The target is inorganic pyrophosphatase, the enzyme that splits pyrophosphate into two phosphates. The site is an acid-rich patch of strands and loops beside a helix near the C-terminus, and the binder is an antibody Fv. All structures and binding effects here are computed, and none is measured.

Target sequence: METLEFDVTVEIPKGERNKYEMDESTGRIRLNRTLFTATQYPADYGFIDGTLGDDDSPLDALVLVREPTFPGCLIYCRAIGMFCMWDEKGGDHKVMCVPAHDPRQAHLRDIEDLPRFDRLEIQHFFEVYKDLEPGKSVEGANWVGREQAEAEVRRSWERRREASATGPTAGPTP

Starting Fv: VH: QVQLVQSGAEVKKPGASVKVSCKAFGYTFGDHRIHWVRQAPGQGLEWVGWIRPYNGETNYAQKFQGRVTMTRDTSISTAYMELSRLRSDDTAVYYCARFIPKRLKREIWGQGTMVTVSS VL: DIQMTQSPSSVSASVGDRVTIACRASESIGNKLNWYQQRPGKAPQLLIYAADNLQSGVPSRFSGSGSGTDFTLTINSLQPEDFATYYCQQRYQWPLTFGGGTKLEIK

Here is the predicted structure of the unmutated complex.
Amino acid sequence: METLEFDVTVEIPKGERNKYEMDESTGRIRLNRTLFTATQYPADYGFIDGTLGDDDSPLDALVLVREPTFPGCLIYCRAIGMFCMWDEKGGDHKVMCVPAHDPRQAHLRDIEDLPRFDRLEIQHFFEVYKDLEPGKSVEGANWVGREQAEAEVRRSWERRREASATGPTAGPTP
Amino acid sequence: QVQLVQSGAEVKKPGASVKVSCKAFGYTFGDHRIHWVRQAPGQGLEWVGWIRPYNGETNYAQKFQGRVTMTRDTSISTAYMELSRLRSDDTAVYYCARFIPKRLKREIWGQGTMVTVSS
Amino acid sequence: DIQMTQSPSSVSASVGDRVTIACRASESIGNKLNWYQQRPGKAPQLLIYAADNLQSGVPSRFSGSGSGTDFTLTINSLQPEDFATYYCQQRYQWPLTFGGGTKLEIK
Repeated sequence: METLEFDVTVEIPKGERNKYEMDESTGRIRLNRTLFTATQYPADYGFIDGTLGDDDSPLDALVLVREPTFPGCLIYCRAIGMFCMWDEKGGDHKVMCVPAHDPRQAHLRDIEDLPRFDRLEIQHFFEVYKDLEPGKSVEGANWVGREQAEAEVRRSWERRREASATGPTAGPTP
Repeated sequence: QVQLVQSGAEVKKPGASVKVSCKAFGYTFGDHRIHWVRQAPGQGLEWVGWIRPYNGETNYAQKFQGRVTMTRDTSISTAYMELSRLRSDDTAVYYCARFIPKRLKREIWGQGTMVTVSS
Repeated sequence: DIQMTQSPSSVSASVGDRVTIACRASESIGNKLNWYQQRPGKAPQLLIYAADNLQSGVPSRFSGSGSGTDFTLTINSLQPEDFATYYCQQRYQWPLTFGGGTKLEIK
């Protein structure tokens, strides 16, 4: 059975404290702010191209790279699992990815192949007071495997397709 | 130009219903929830609920559950809020809004629709 | 429901003054707090999101601070256009709730 492969647009490189975000109005990366804590992004962080997640935003991804890339970089990826989270806007899941065809990463095929301590580090990053400060998301936080991650990617592409069919109607400005 | 344009003012009698429209321009209508917020004259802001345009999913504040119905027509990029069994204390300006998700996008509010409920 | 309490309900101030508005949540909301400015007859406008982030186009004399349950909007060197009503809003859970508002009036 063929592995699902897709592009990830990197926003924030591994080890970075600057919170870069895609500015959809300009199509460019914008510096939001520098994180106030000593905590750094544990992997390249961005979004899967052509998706729409439950939270009205593209589906988020972490790419396990040996060396950080740069904001705006495209990485051709495959999923190995997903960190599931929920907030008031719906699901806020993070797909765990590796570069699709890097032989040095070939041993990472599913979430159990990612060492437990690495999973805890990633989980802790998202639980620290920036985006995961308390409430309902704590109960729903958990790891799922490659099959469920790929299903979520496929659902997110379908959402994007459905949403695009509802695009703005050209019409008079009142 | 990204904007939300609402229907005009309404005057209704107690017990009637009102349906306010909110048409989206300049962005993909299905991508973002449309929220509804009301404000009685001289009073604060009160969240009514939201609709997710591409699938019609809704979430209503408990106070309005059973009286409010939010719908949309995706072919014309328009959301609707209908409030039934109107009372005098439903007199308010009703706003639709697209709230900011986590990426850097502008929050957009409609101009508001005054709904007056009087005998 | 999370109740949002603003204080004061109104304040009189002069151009050039520093004004501070407080907002308290009934339970922790992390940093999921927005501040809005509303001028008479107009829709609310977002000033600050996620407690301390200025919305694009908002003058730097506005700032926000706080986390958890206690939040503050500060306006340094008040300008004539700042006389308006200010609302906090939590974005932590449904239903979304607003503070009761603070009317800022010219002295």

Binder residues carry H: or L: for the heavy or light chain, and target residues have no prefix. Numbering is sequential along each chain. Each mutant is compared with the parent sequence, the best design up to that point.

The first mutant changes H:Leu104 to Gln in CDR-H3, where the leucine rests against Arg30. The replacement is predicted to be harmless but no help, and is not kept. Glutamine lies against Met22 instead, which suggests that the Arg30 contact is dispensable.

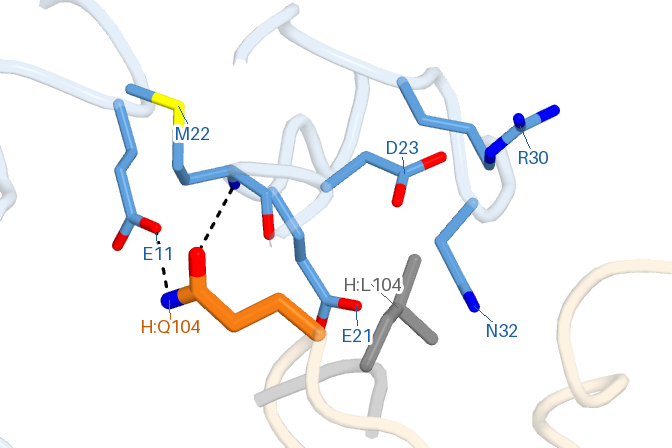
H:Leu104 to Gln near Met22 and Arg30, with the old side chain gray, the new one orange and target residues blue. Dashes in these pictures mark polar contacts in a single prediction; the description keeps to bonds found in a majority of the models.

H:Arg33 to Tyr alters a CDR-H1 residue that lies against Asp56 and Lys89, hydrogen-bonds to both and forms a salt bridge with Asp56. This mutant is a far poorer predicted binder. It cannot be placed reliably on the target, probably because a neutral ring cannot reproduce the charge pairing.

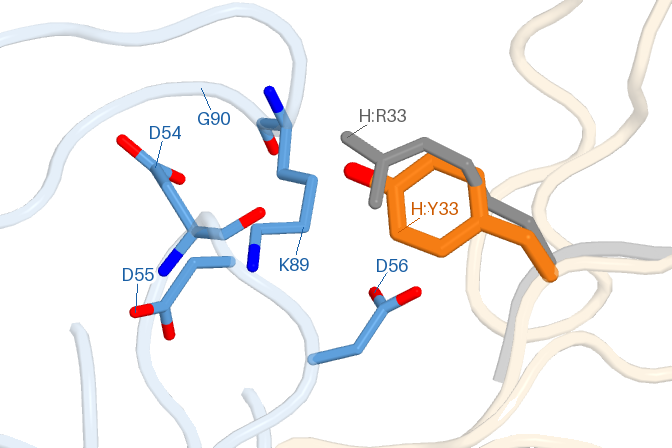
H:Arg33 to Tyr, laid onto the parent's pose, with Asp56 and Lys89.

In CDR-L1, L:Lys32 to Asn replaces a side chain that only grazes Lys130 and Asp131. The mutant comes out behind in the prediction. Asparagine finds no lasting partner, and H:Arg33 loses its packing against Lys89 while CDR-H3 gains contacts. These mixed shifts do not clearly explain the loss.

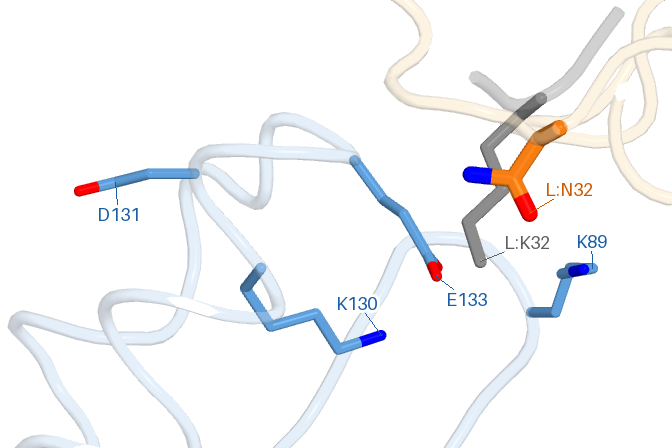
L:Lys32 to Asn, with Lys130 and Asp131.

H:Tyr54 to Thr removes a CDR-H2 ring that lies along the target helix at Arg159, Glu162 and Ala163. The result is expected to be a weaker binder. Threonine keeps Glu162 and Ala163 but loses Arg159, so it probably covers too little of the helix.

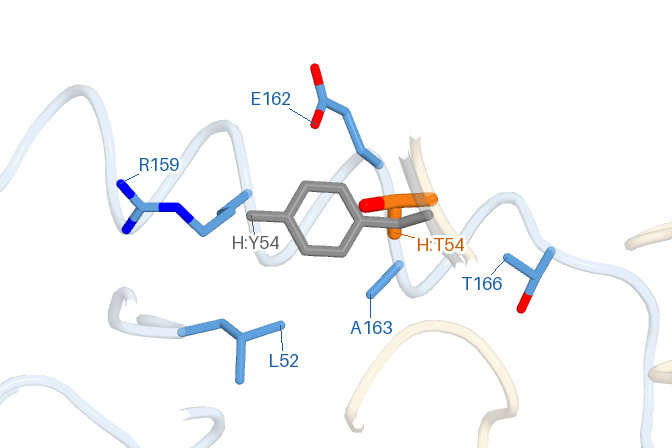
H:Tyr54 to Thr beside Arg159, Glu162 and Ala163.

H:Lys102 to Asn changes a CDR-H3 lysine that forms salt bridges with Asp55, Asp60 and Asp92, touches Ser57 and sits near the like charge of Lys94. The replacement is predicted to destabilize the complex severely, and no dependable pose emerges. The clustered aspartates likely need a positive charge on a long side chain, and asparagine is short and neutral.

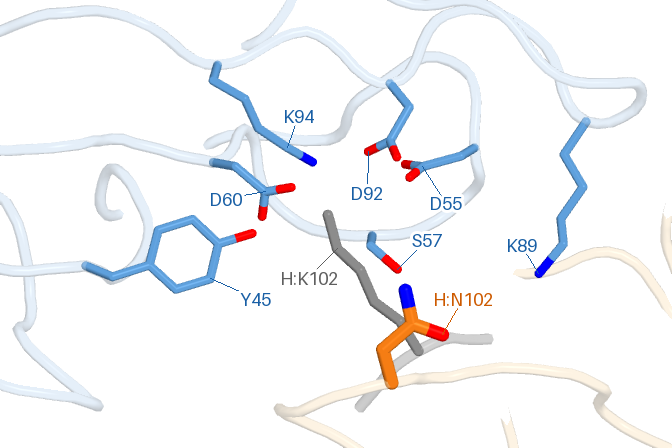
H:Lys102 to Asn, with Asp55, Asp60, Asp92 and Lys94.

In CDR-L3, L:Trp94 to Glu replaces a residue that leans on Glu88 and hydrogen-bonds to its backbone. The prediction is about level, and the parent sequence stands. Glutamate makes no stable contact, but a new salt bridge from H:Arg52 to Asp56 and a hydrogen bond from H:Arg103 to the Gly46 backbone may compensate.

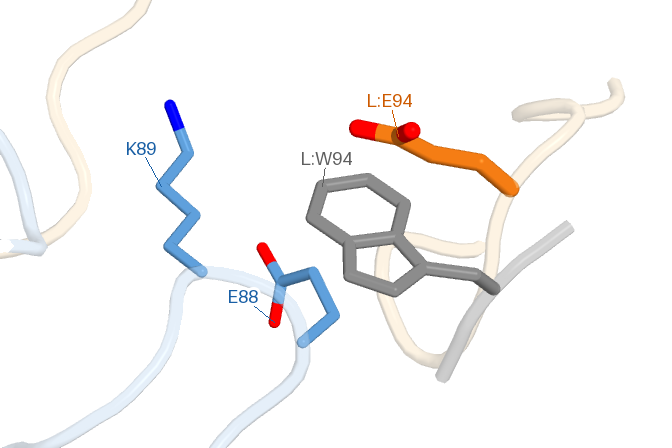
L:Trp94 to Glu beside Glu88 and Lys89.

H:Tyr54 to Val returns to the ring on Arg159, Glu162 and Ala163. This mutant comes out far behind in the prediction, with no trustworthy placement. Both small replacements suggest that the helix favors a large side chain, and valine's lack of a hydroxyl may be why it fares worse than threonine.

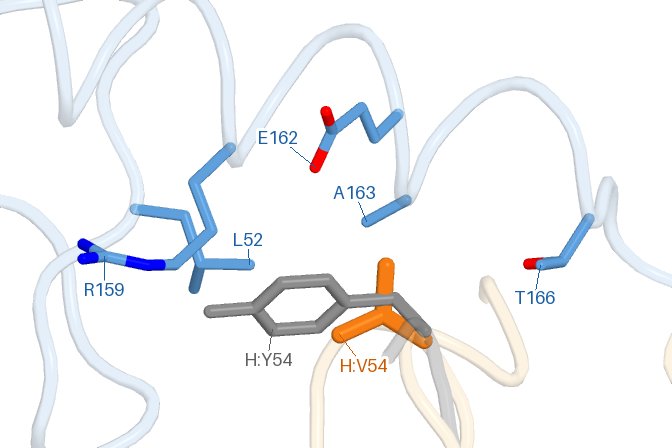
H:Tyr54 to Val, with Arg159, Glu162 and Ala163.

L:Arg91 to Asp reverses the charge of a CDR-L3 residue that only brushes Glu88. The mutant is a better predicted binder and becomes the parent sequence. Aspartate makes a backbone hydrogen bond with Lys89, and its negative charge probably suits that lysine better. Neighbors adjust too: H:Arg33 trades its Lys89 contacts for a hydrogen bond to the Asp54 backbone, H:Arg52 pairs with Asp56, and L:Trp94 gives up its Glu88 hydrogen bond and settles against Lys89.

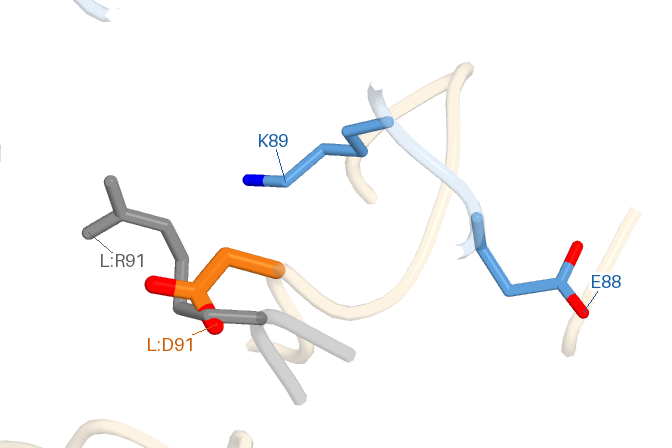
L:Arg91 to Asp near Glu88 and Lys89.

H:Pro101 to Thr changes a CDR-H3 residue that sits against Asp56. The replacement is predicted to be helpful and is carried forward. Threonine keeps that contact, while H:Arg103 gains hydrogen bonds to Ser57 and the Pro58 backbone. Some contacts go, including a salt bridge from H:Arg98 to Glu24. Removing proline's backbone constraint may let the loop seat H:Arg103 better.

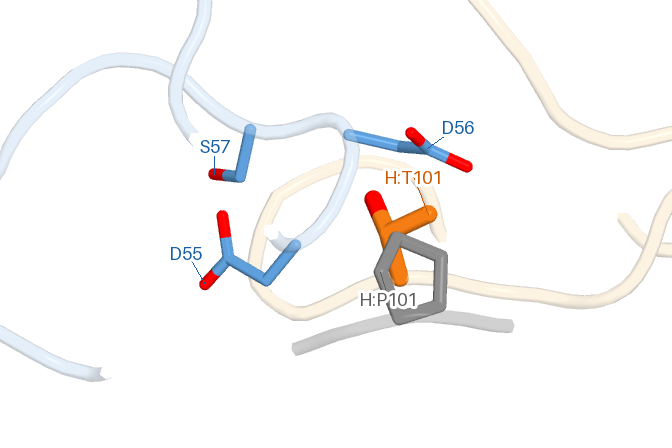
H:Pro101 to Thr, with Asp55, Asp56 and Ser57.

In CDR-H2, H:Arg52 to Tyr replaces the arginine that pairs with Asp56 and hydrogen-bonds to the Asp54 backbone. A much weaker binder is expected. The pose shifts, with tyrosine lying against Asp56 and bonding to the Gly53 backbone. As at H:Arg33, packing seems a poor substitute for charge beside this acidic loop.

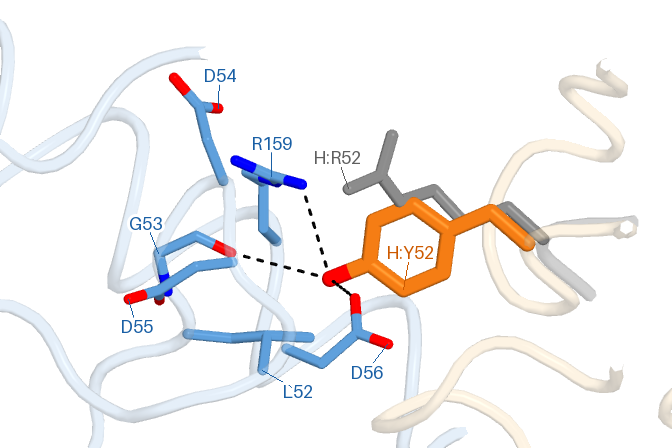
H:Arg52 to Tyr beside Gly53, Asp54 and Asp56.

L:Gln93 to Thr shortens a CDR-L3 side chain in contact with Glu88. Predicted binding hardly moves, and glutamine stays. Threonine touches the same residue, which may be enough here, although the parent's salt bridge between L:Asp91 and Lys89 is lost.

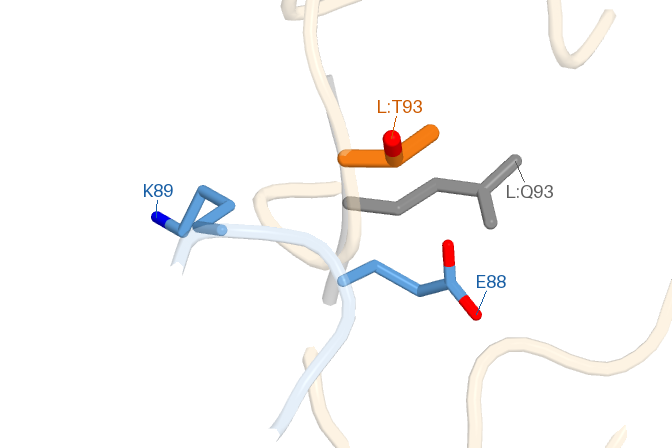
L:Gln93 to Thr, with Glu88 and Lys89.

L:Lys32 to His revisits a lysine that now has no consistent target contact. The mutant comes out even in the prediction and is set aside. Histidine just reaches Glu133, and the L:Asp91 salt bridge again drops out. Lysine is apparently not essential here, at least in this parent sequence.

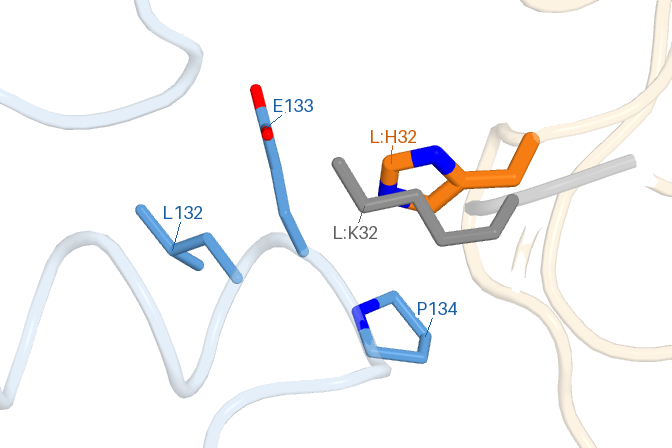
L:Lys32 to His near Leu132, Glu133 and Pro134.

In CDR-L2, L:Asn53 to Met changes a residue in glancing contact with the target's Asn32 and Arg33. The replacement is predicted to be neutral and is not retained. Methionine fits against Asn32, but this peripheral contact seems to add little.

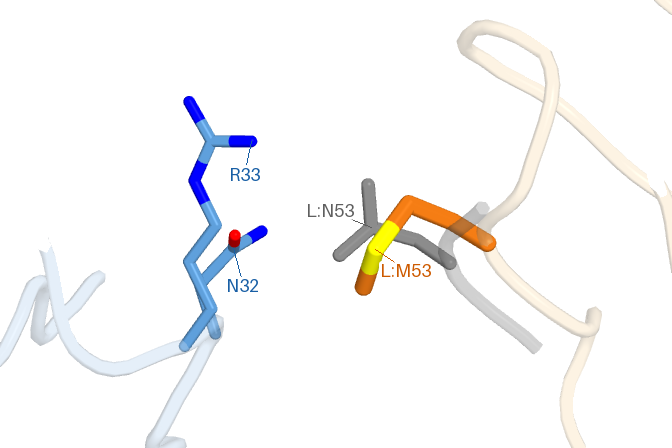
L:Asn53 to Met beside the target's Asn32 and Arg33.

L:Tyr92 to Leu removes a CDR-L3 ring that touches Glu88 and Glu133. The mutant is an equally good predicted binder, leaving the parent sequence in place. Leucine meets Glu88 and Gly135, so a ring appears unnecessary. Elsewhere, H:Tyr54 gains a hydrogen bond to Arg159 and H:Thr101 loses its packing against Asp56.

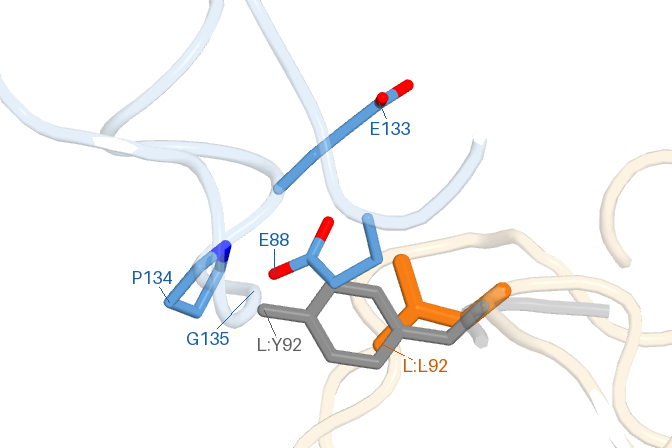
L:Tyr92 to Leu, with Glu88, Glu133 and Gly135.

L:Ser28 to Asp adds a charge in CDR-L1, where serine skims Glu133. Binding is expected to be much the same, and serine is retained. Aspartate scarcely reaches Pro134, so the position is probably too far out to matter much.

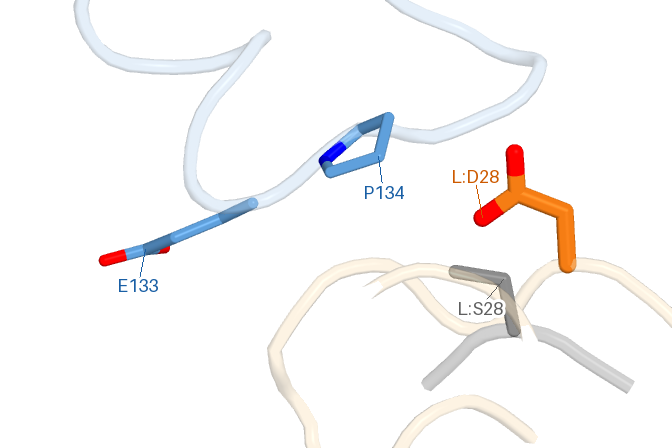
L:Ser28 to Asp near Glu133 and Pro134.

L:Tyr92 to Arg puts a positive charge in place of the ring on Glu88 and Glu133. It comes out neither ahead nor behind in the prediction and is not adopted. Arginine forms a salt bridge with Glu88 and touches Lys136, but L:Asp91 loses its bridge to Lys89, so the changes may cancel.

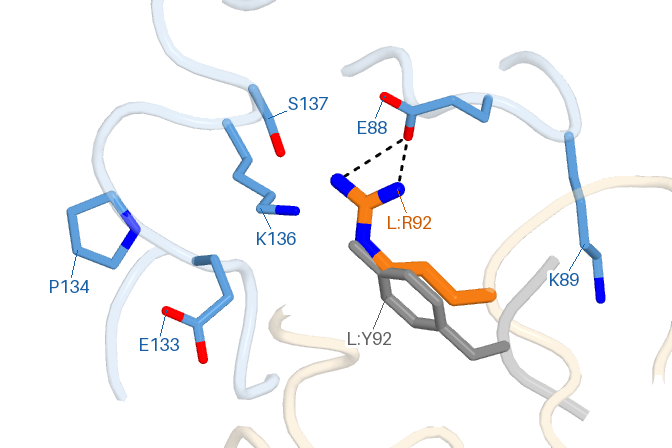
L:Tyr92 to Arg, with Glu88, Lys89, Glu133 and Lys136.

H:Leu104 to Asn replaces a leucine that, in the current parent sequence, rests on Glu24 and Ser25. The replacement is predicted to stabilize the complex and is kept. Asparagine touches only Ser25, so the contacts do not explain the gain. A compact polar residue may suit this polar loop, though glutamine was tried in a different parent and is not directly comparable.

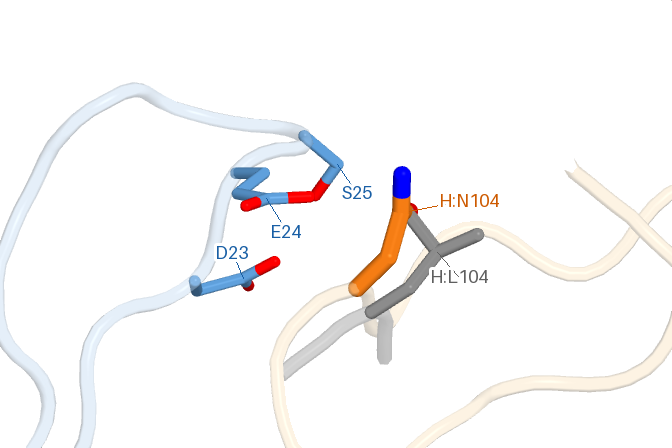
H:Leu104 to Asn beside Asp23, Glu24 and Ser25.

The best design overall combines L:Arg91 to Asp, H:Pro101 to Thr and H:Leu104 to Asn. It is a far better predicted binder than the start, and its interface is modelled with confidence.

Final Fv: VH: QVQLVQSGAEVKKPGASVKVSCKAFGYTFGDHRIHWVRQAPGQGLEWVGWIRPYNGETNYAQKFQGRVTMTRDTSISTAYMELSRLRSDDTAVYYCARFITKRNKREIWGQGTMVTVSS VL: DIQMTQSPSSVSASVGDRVTIACRASESIGNKLNWYQQRPGKAPQLLIYAADNLQSGVPSRFSGSGSGTDFTLTINSLQPEDFATYYCQQDYQWPLTFGGGTKLEIK

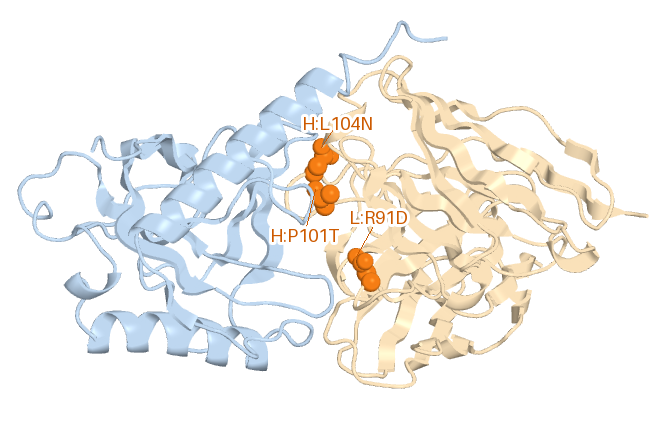
The final complex, with the target pale blue, the binder pale orange and side chains that differ from the start as orange spheres.

Against this target, the predictions favor long, positively charged heavy-chain side chains aimed at the acidic center. H:Arg33 and H:Arg52 share Asp56, while H:Lys102 engages Asp55, Asp60 and Asp92. H:Arg103 pairs with Glu11 and Asp60, although no mutant tests it. On the helix, the large ring of H:Tyr54 is preferred.

Around these anchors, the predictions favor aspartate at L:91, facing Lys89, and small polar residues in CDR-H3, namely threonine at H:101 and asparagine at H:104. Positions L:28, L:53 and L:92 to L:94 tolerate the replacements tried without gaining from them. The changes to avoid are neutral residues at H:33, H:52 or H:102, small side chains at H:54 and, on the evidence of the starting design, asparagine at L:32.